Designing a minibinder against a bacterial HotDog domain

An arginine in a short loop, flanked by another arginine and an isoleucine, was the landmark of this site, which continued across neighbouring strands. The target was an acyl-CoA thioesterase-like N-terminal HotDog domain-containing protein from an Actinomycetes bacterium. Every structure and binding verdict here came from computation, and none from experiment.

Target sequence: MTQPEALLLERLAVVLATSPAVPYLGLRGEIVDARVVVTLPGLEQHVGDVSQRSVHGGVLAAFLETAALAMLQAHGSGDPVKALSFTSAFVRPAQVVDTYAAVDVVRIGRRIAHVRVGAWQGDVDNFVATGQGTFSLR

Starting binder, 93 residues: DEESLNNYIEELLSIVEDDGDDDDIEDIIMLIQEIVFHYGEEAAEKALKIIKKKFEEKGKEDAFVKVATLAIEYFEENDEDEDFISSIEELLQ

The two are predicted to dock like this:
Amino acid sequence: MTQPEALLLERLAVVLATSPAVPYLGLRGEIVDARVVVTLPGLEQHVGDVSQRSVHGGVLAAFLETAALAMLQAHGSGDPVKALSFTSAFVRPAQVVDTYAAVDVVRIGRRIAHVRVGAWQGDVDNFVATGQGTFSLR
Amino acid sequence: DEESLNNYIEELLSIVEDDGDDDDIEDIIMLIQEIVFHYGEEAAEKALKIIKKKFEEKGKEDAFVKVATLAIEYFEENDEDEDFISSIEELLQ
């Protein structure tokens, strides 16, 4: 783990500790495959389809948006970040196991950022869900 | 959806109210591009008219001219609808 990654991970942990959505979601910052990611743990409270035992779509959507908010705040000044819009796409059913999200800042100005999020459970190249949104940094 | 469009417009107005200088132009153009993408050119034209009025109220007409000029350049380079580009040009008159 490099020093920049360690610093980002530390900031992310602080941000997640103060996020209102995190107590239900159980989000944590981690290093997975030499990347700083946000992790949604495989918890029974996240189940949406009992017969298939898959994560509820609403939980995945909240996870993706919260991951984007937290990562933007951790990269920046630490001030709260506000979503102007966020859109989720569910690519395949997510099993009740750990889900990892990587956040990509596509464009960033003085006050506005456009972000994409990809989430996977096993193979990093095989997303279960994606998201994108536009955020106000102040 | 309608809530998101309102969020974009409120943010545009807030940017112009708070600062509205050359450093904000990229943010404004980024938001206008998002409005075009999600809600279409008519919605973006309305947003530009709204912020034009706000720039005028703040005595910053020159800043709006810079925004509109750079928006025209950007949309011409990205092959946007000629009618939309013309509507932006009309706002400069």

Below, residues numbered 82 and higher are the target's, and the rest are the binder's. On the binder's first helix, Asn7 and Tyr8 lay against Leu84, while Glu11 and Asp18 paired with the loop arginine, Arg111. On the second, Asp23 and Asp24 paired with Arg110, Asp27 hydrogen-bonded to the backbone from Arg110 to Ile112, and Met30 and Leu31 covered Ile112.

The first design combined Glu11 to Leu, Asp19 to Ala and Glu34 to Arg, and as I read the prediction, it was a large loss for binding. Glu11 had formed salt bridges with Lys82 and Arg111 and a hydrogen bond with Ser136, none of which leucine can make. Glu34 had bonded to Thr134, and Asp19 had only grazed Arg110. The variant could not be placed reliably, perhaps because it offered a basic site too little negative charge.

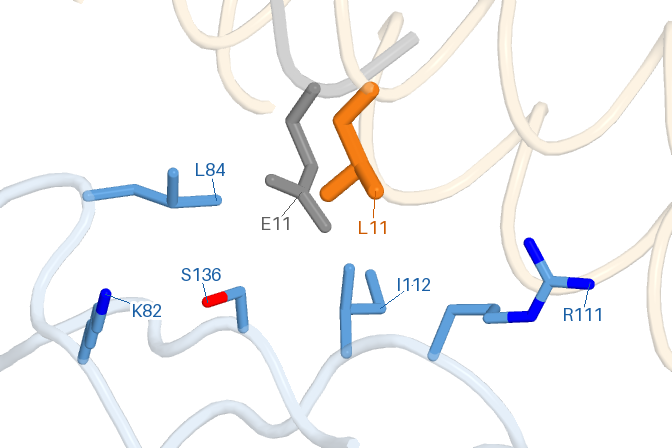
Glu11 to Leu near target Lys82, Arg111 and Ser136, with the old side chain gray, the new one orange and target residues blue. In every panel, a dashed line is a polar contact in that particular model; the description keeps to bonds found in a majority of the models.

Applied to the starting design, Ser4 to Glu, Glu26 to Asp and His38 to Leu favored predicted binding. Glu4 rested against Ser85, which serine had only brushed, plausibly thanks to its longer reach. On the second helix, Asp26 made no lasting contact and Leu38 just reached Ser85. The unchanged Glu34 gained a hydrogen bond to His114 and packing against Thr134, while Asp27 lost its packing against Arg110. No mutation could be credited alone, and all three entered the running best.

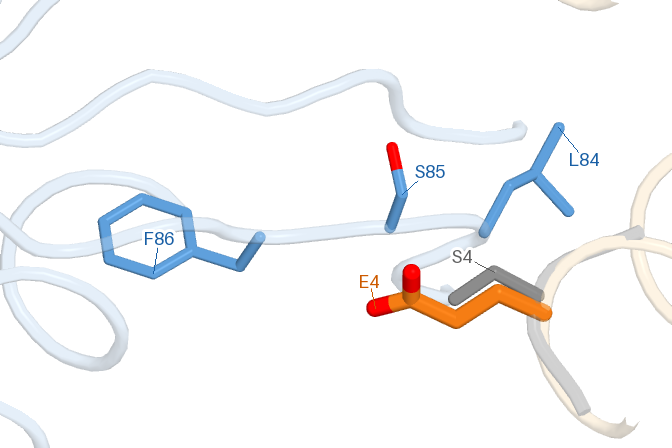
Ser4 to Glu beside target Leu84, Ser85 and Phe86.

When Tyr8 to Phe, Glu11 to Ile and Asp27 to Asn were introduced, modelled binding became far looser, with no dependable pose. Phenylalanine lacked the hydroxyl for bonding to Ser85, and isoleucine could not pair with Arg111. Asparagine kept the shape of Asp27 but not its charge, which probably suited the loop's backbone NH groups.

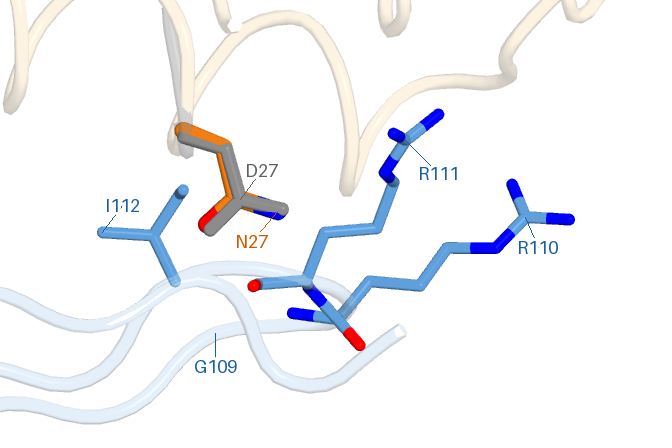
Asp27 to Asn, laid onto the earlier design's pose, with target Gly109 to Ile112.

Through Asp27 to His, Leu31 to Ala and Leu38 to Lys, the second helix was modified, and predicted affinity fell sharply. No convincing complex emerged. Histidine was presumably a poor substitute for a small carboxylate against the loop, and alanine too short to cover Ile112 as Leu31 had. Lysine added positive charge where there had been little contact.

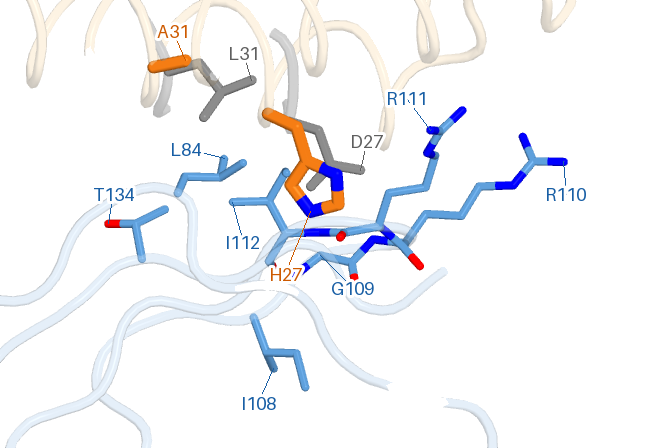
Asp27 to His and Leu31 to Ala, laid onto the earlier design's pose, near target Arg110, Arg111 and Ile112.

The variant with Glu4 to Asp, Ile15 to Arg and Glu34 to Leu was expected to bind much more weakly than the running best. Its placement was uncertain, leaving only the old contacts as a guide. Ile15 had leaned on Arg111, so an arginine there may have been repelled. Leucine could not keep the hydrogen bonds of Glu34 to His114 and Thr134, and Asp4 had less reach toward Ser85.

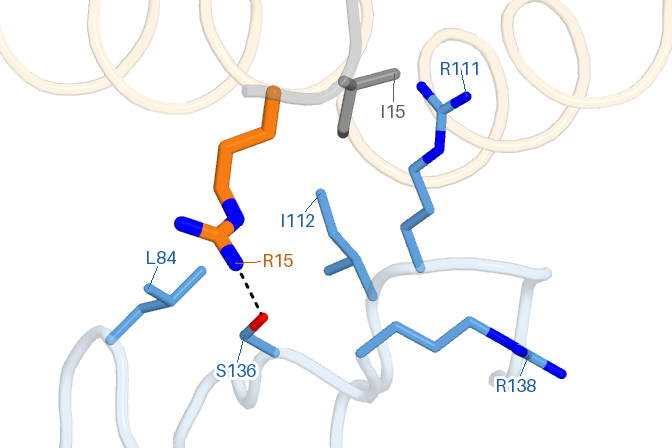
Ile15 to Arg near target Arg111, Ile112 and Arg138.

To my eye, Asn7 to Val, Tyr8 to His and Ile15 to Trp amounted to a non-event for predicted binding. Val7 and His8 still lay against Leu84, though the old hydrogen bonds to its backbone and to Ser85 were gone, and Trp15 kept the contact with Arg111. Met30 and Leu31 left Ile112, and Glu34 traded His114 for Ser85. New salt bridges, Asp24 with Arg111 and Asp27 with Arg107, may have offset the losses. These mutations were not kept.

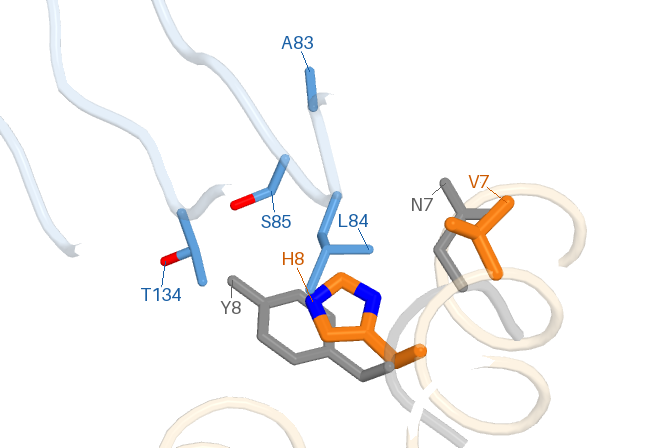
Tyr8 to His and Asn7 to Val beside target Ala83, Leu84, Ser85 and Thr134.

Applied to the running best, Glu4 to Ile, Asp18 to Leu and Glu34 to Asp disfavored computed binding. Neither new hydrophobic residue held on to the target, so the packing of Glu4 against Ser85 and the bridges from Asp18 to Arg111 and Arg138 disappeared. Asp34 bonded to Ser85 and Thr134 but not His114. The binder shifted, taking Asn7 and Tyr8 off Leu84, and new contacts from Ile15, Val16 and Glu17 apparently did not compensate.

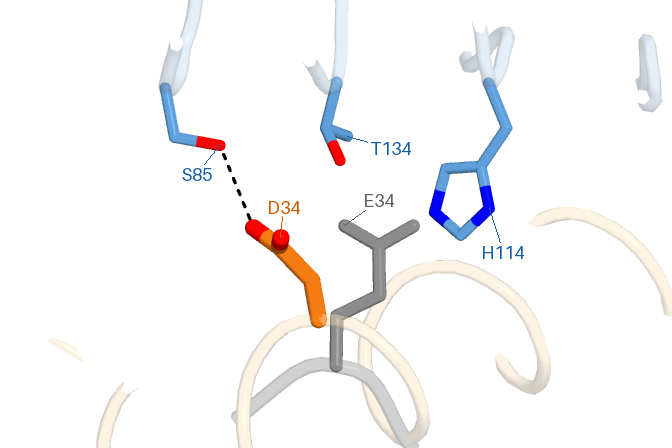
Glu34 to Asp with target Ser85, His114 and Thr134.

Introducing Glu11 to Lys, Asp27 to His and Leu38 to Phe gave much looser predicted binding and no trustworthy pose. Lysine reversed the charge facing Arg111, and histidine removed the carboxylate at the loop backbone. Either seemed a likelier cause than the change at Leu38, which had hardly met Ser85.

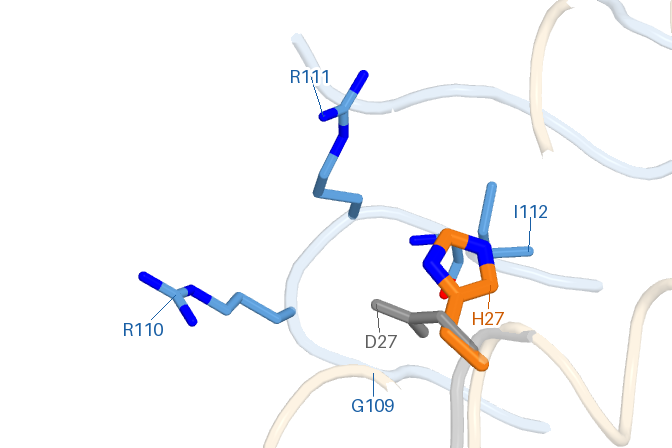
Asp27 to His, laid onto the earlier design's pose, with target Gly109 to Ile112.

The binder was next altered through Asp23 to Ala, Leu31 to Asn and Gln33 to Arg, and its computed affinity dropped steeply. Alanine could not bridge to Arg110, asparagine put a polar group where leucine had met Ile112, and arginine replaced a hydrogen-bond partner of Arg107 with a like charge. Without a reliable complex, I could not separate these possible causes.

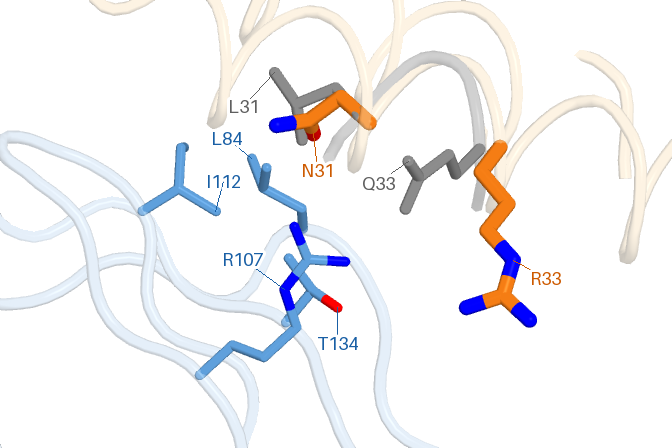
Leu31 to Asn and Gln33 to Arg, laid onto the earlier design's pose, near target Arg107 and Ile112.

The design carrying Glu11 to Thr, Asp27 to Ser and Leu31 to Phe was predicted to bind far more weakly than the running best, and its position remained unresolved. Short, neutral hydroxyl side chains probably could not replace the acids that had held Arg111, Ser136 and the loop backbone. Phenylalanine may also have fitted Ile112 less well than leucine.

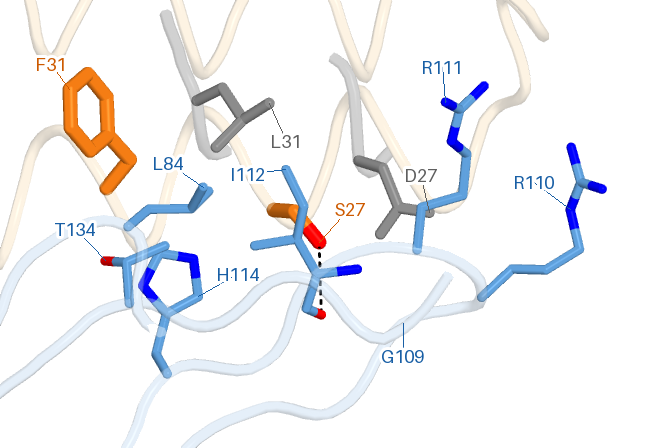
Asp27 to Ser and Leu31 to Phe near target Leu84, Arg110, Arg111 and Ile112.

As I saw it, Glu11 to Pro, Ile15 to Leu and Glu34 to Leu were a heavy loss for modelled binding. Proline, which tends to disrupt helices, retained none of the contacts of Glu11. The binder moved, with Leu15 and Leu34 settling against Leu84 and Met30 reaching Ile108 and Ala113, while Glu4 and Asn7 let go of Ser85 and Leu84. The new packing seemed a poor exchange for the polar contacts.

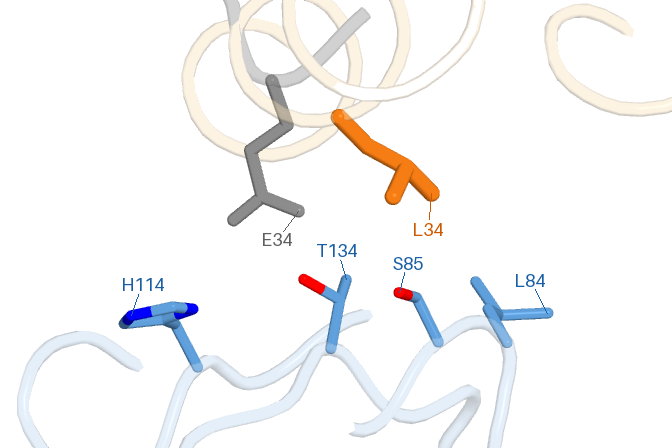
Glu34 to Leu with target Leu84, Ser85, His114 and Thr134.

Made on the running best, Asn7 to Glu, Asp21 to Glu and Leu38 to Ile worked against predicted binding. Glu7 found a salt bridge with Lys82 but gave up both packing and a backbone hydrogen bond at Leu84. In the binder's loop, Glu21 lost the bridge to Arg110 despite keeping its charge, suggesting that geometry mattered too. Ile38 stayed marginal, and Glu34 lost its bond to His114 and its packing against Thr134.

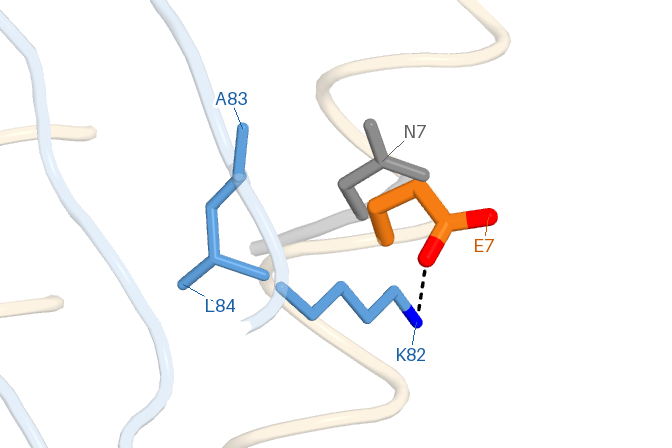
Asn7 to Glu beside target Lys82, Ala83 and Leu84.

With Tyr8 to Gln, Glu11 to Asn and Asp18 to Glu introduced, the prediction was far looser binding, without a credible pose. Glutamine removed the ring that had covered Leu84, Ser85 and Thr134, and asparagine left no charge at position 11 for Arg111. Glu18 remained acidic, though its extra length may have suited Arg111 and Arg138 less well.

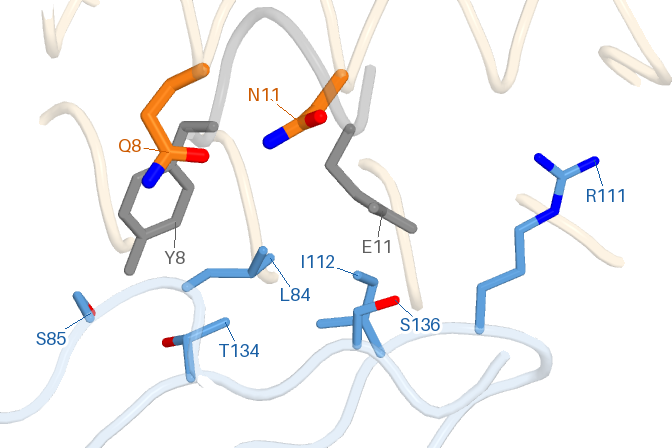
Glu11 to Asn and Tyr8 to Gln near target Leu84, Ser85, Arg111 and Ser136.

Through Asp23 to Glu, Met30 to Phe and Glu34 to Arg, the second helix was changed again, and predicted affinity rose. Glu23 preserved the bridge to Arg110. Phe30 kept methionine's contacts with Arg107 and Ile112 and added His114, as might be expected of a broad ring lying across strands. Arg34 rested against His114 in place of the old hydrogen bonds, and Asp27 gained a bridge to Arg107. All three mutations joined the running best, with the credit shared. Arg34 had also appeared in the first design, which pointed toward Leu11 as the trouble there.

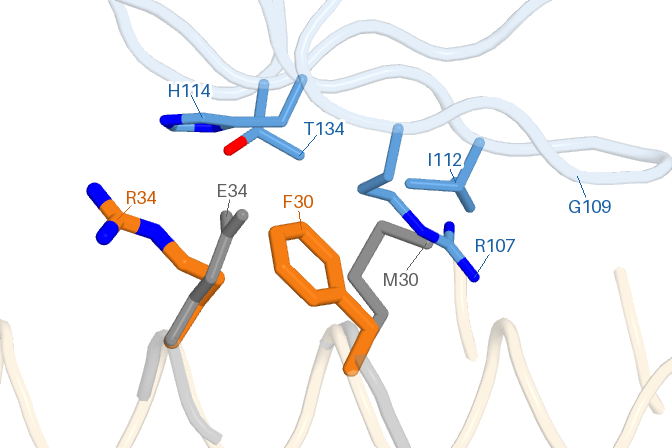
Met30 to Phe and Glu34 to Arg with target Arg107, Ile112, His114 and Thr134.

The variant with Glu23 to Ile, Asp26 to Asn and Asp27 to Leu was expected to show much weaker binding than this new running best, and it could not be positioned with confidence. Asp26 had only skimmed Arg107, but Glu23 had paired with Arg110, and Asp27 had held both Arg107 and the loop backbone. Hydrocarbon side chains presumably left those polar groups unsatisfied.

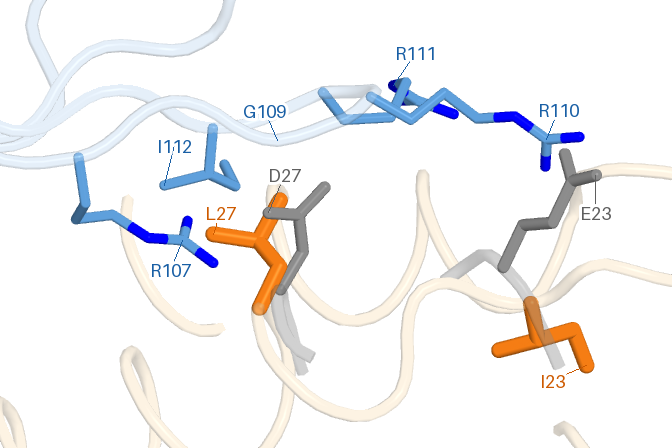
Asp27 to Leu and Glu23 to Ile, laid onto the earlier design's pose, near target Arg107, Arg110 and Arg111.

In my reading, Glu4 to Asp, Asp18 to Gln and Phe30 to Val were a major loss for computed binding. Asp4 still met Ser85, but Gln18 offered only a hydrogen bond to Arg111 in place of bridges to Arg111 and Arg138. Val30 touched Arg107 and seemed too small to reach Ile112 or His114. Ile112 also lost its contact with Ile15 and its backbone bond to Asp27.

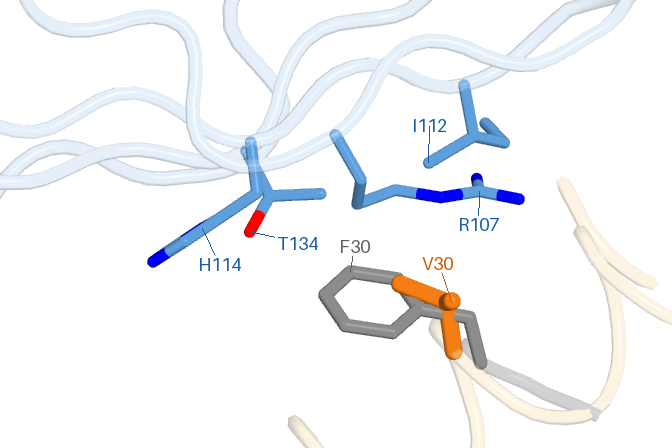
Phe30 to Val with target Arg107, Ile112, His114 and Thr134.

The best design overall was the fourteenth, carrying Ser4 to Glu, Asp23 to Glu, Glu26 to Asp, Met30 to Phe, Glu34 to Arg and His38 to Leu. It was predicted to bind far better than the start, with a confidently modelled interface.

Final sequence: DEEELNNYIEELLSIVEDDGDDEDIDDIIFLIQRIVFLYGEEAAEKALKIIKKKFEEKGKEDAFVKVATLAIEYFEENDEDEDFISSIEELLQ

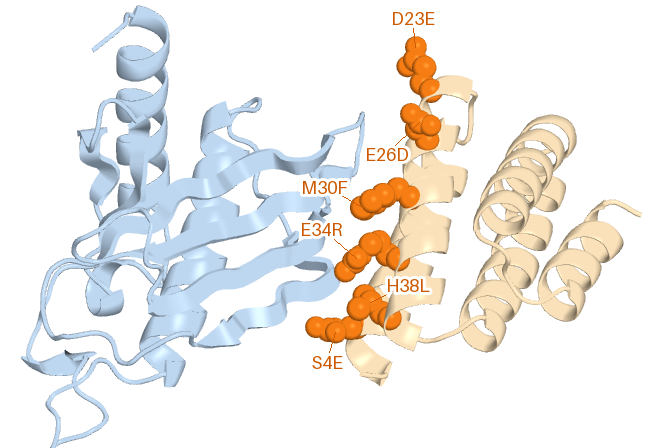
The whole final complex, with the target pale blue, the binder pale orange and side chains that differ from the start as orange spheres.

The predictions favored well-placed acids around a hydrophobic patch. Glu11, facing Arg111 and Ser136, and Asp27, against the loop backbone, appeared to carry the interface: every design replacing either fared far worse, although neither was changed alone. Around them, the preferred arrangement had Asp18 at Arg111 and Arg138, and Asp21 and either acid at position 23 beside Arg110. For packing, it had Leu31 on Ile112 and a large hydrophobic residue at position 30, with phenylalanine in the best design. Asn7 and Tyr8 suited Leu84 and Ser85, though positions 7, 8, 15 and 34 each accepted a different side chain in some combination. The predictions argued against neutralizing or reversing the central acids, putting proline in the first helix, and making the residues over Ile112 small or polar.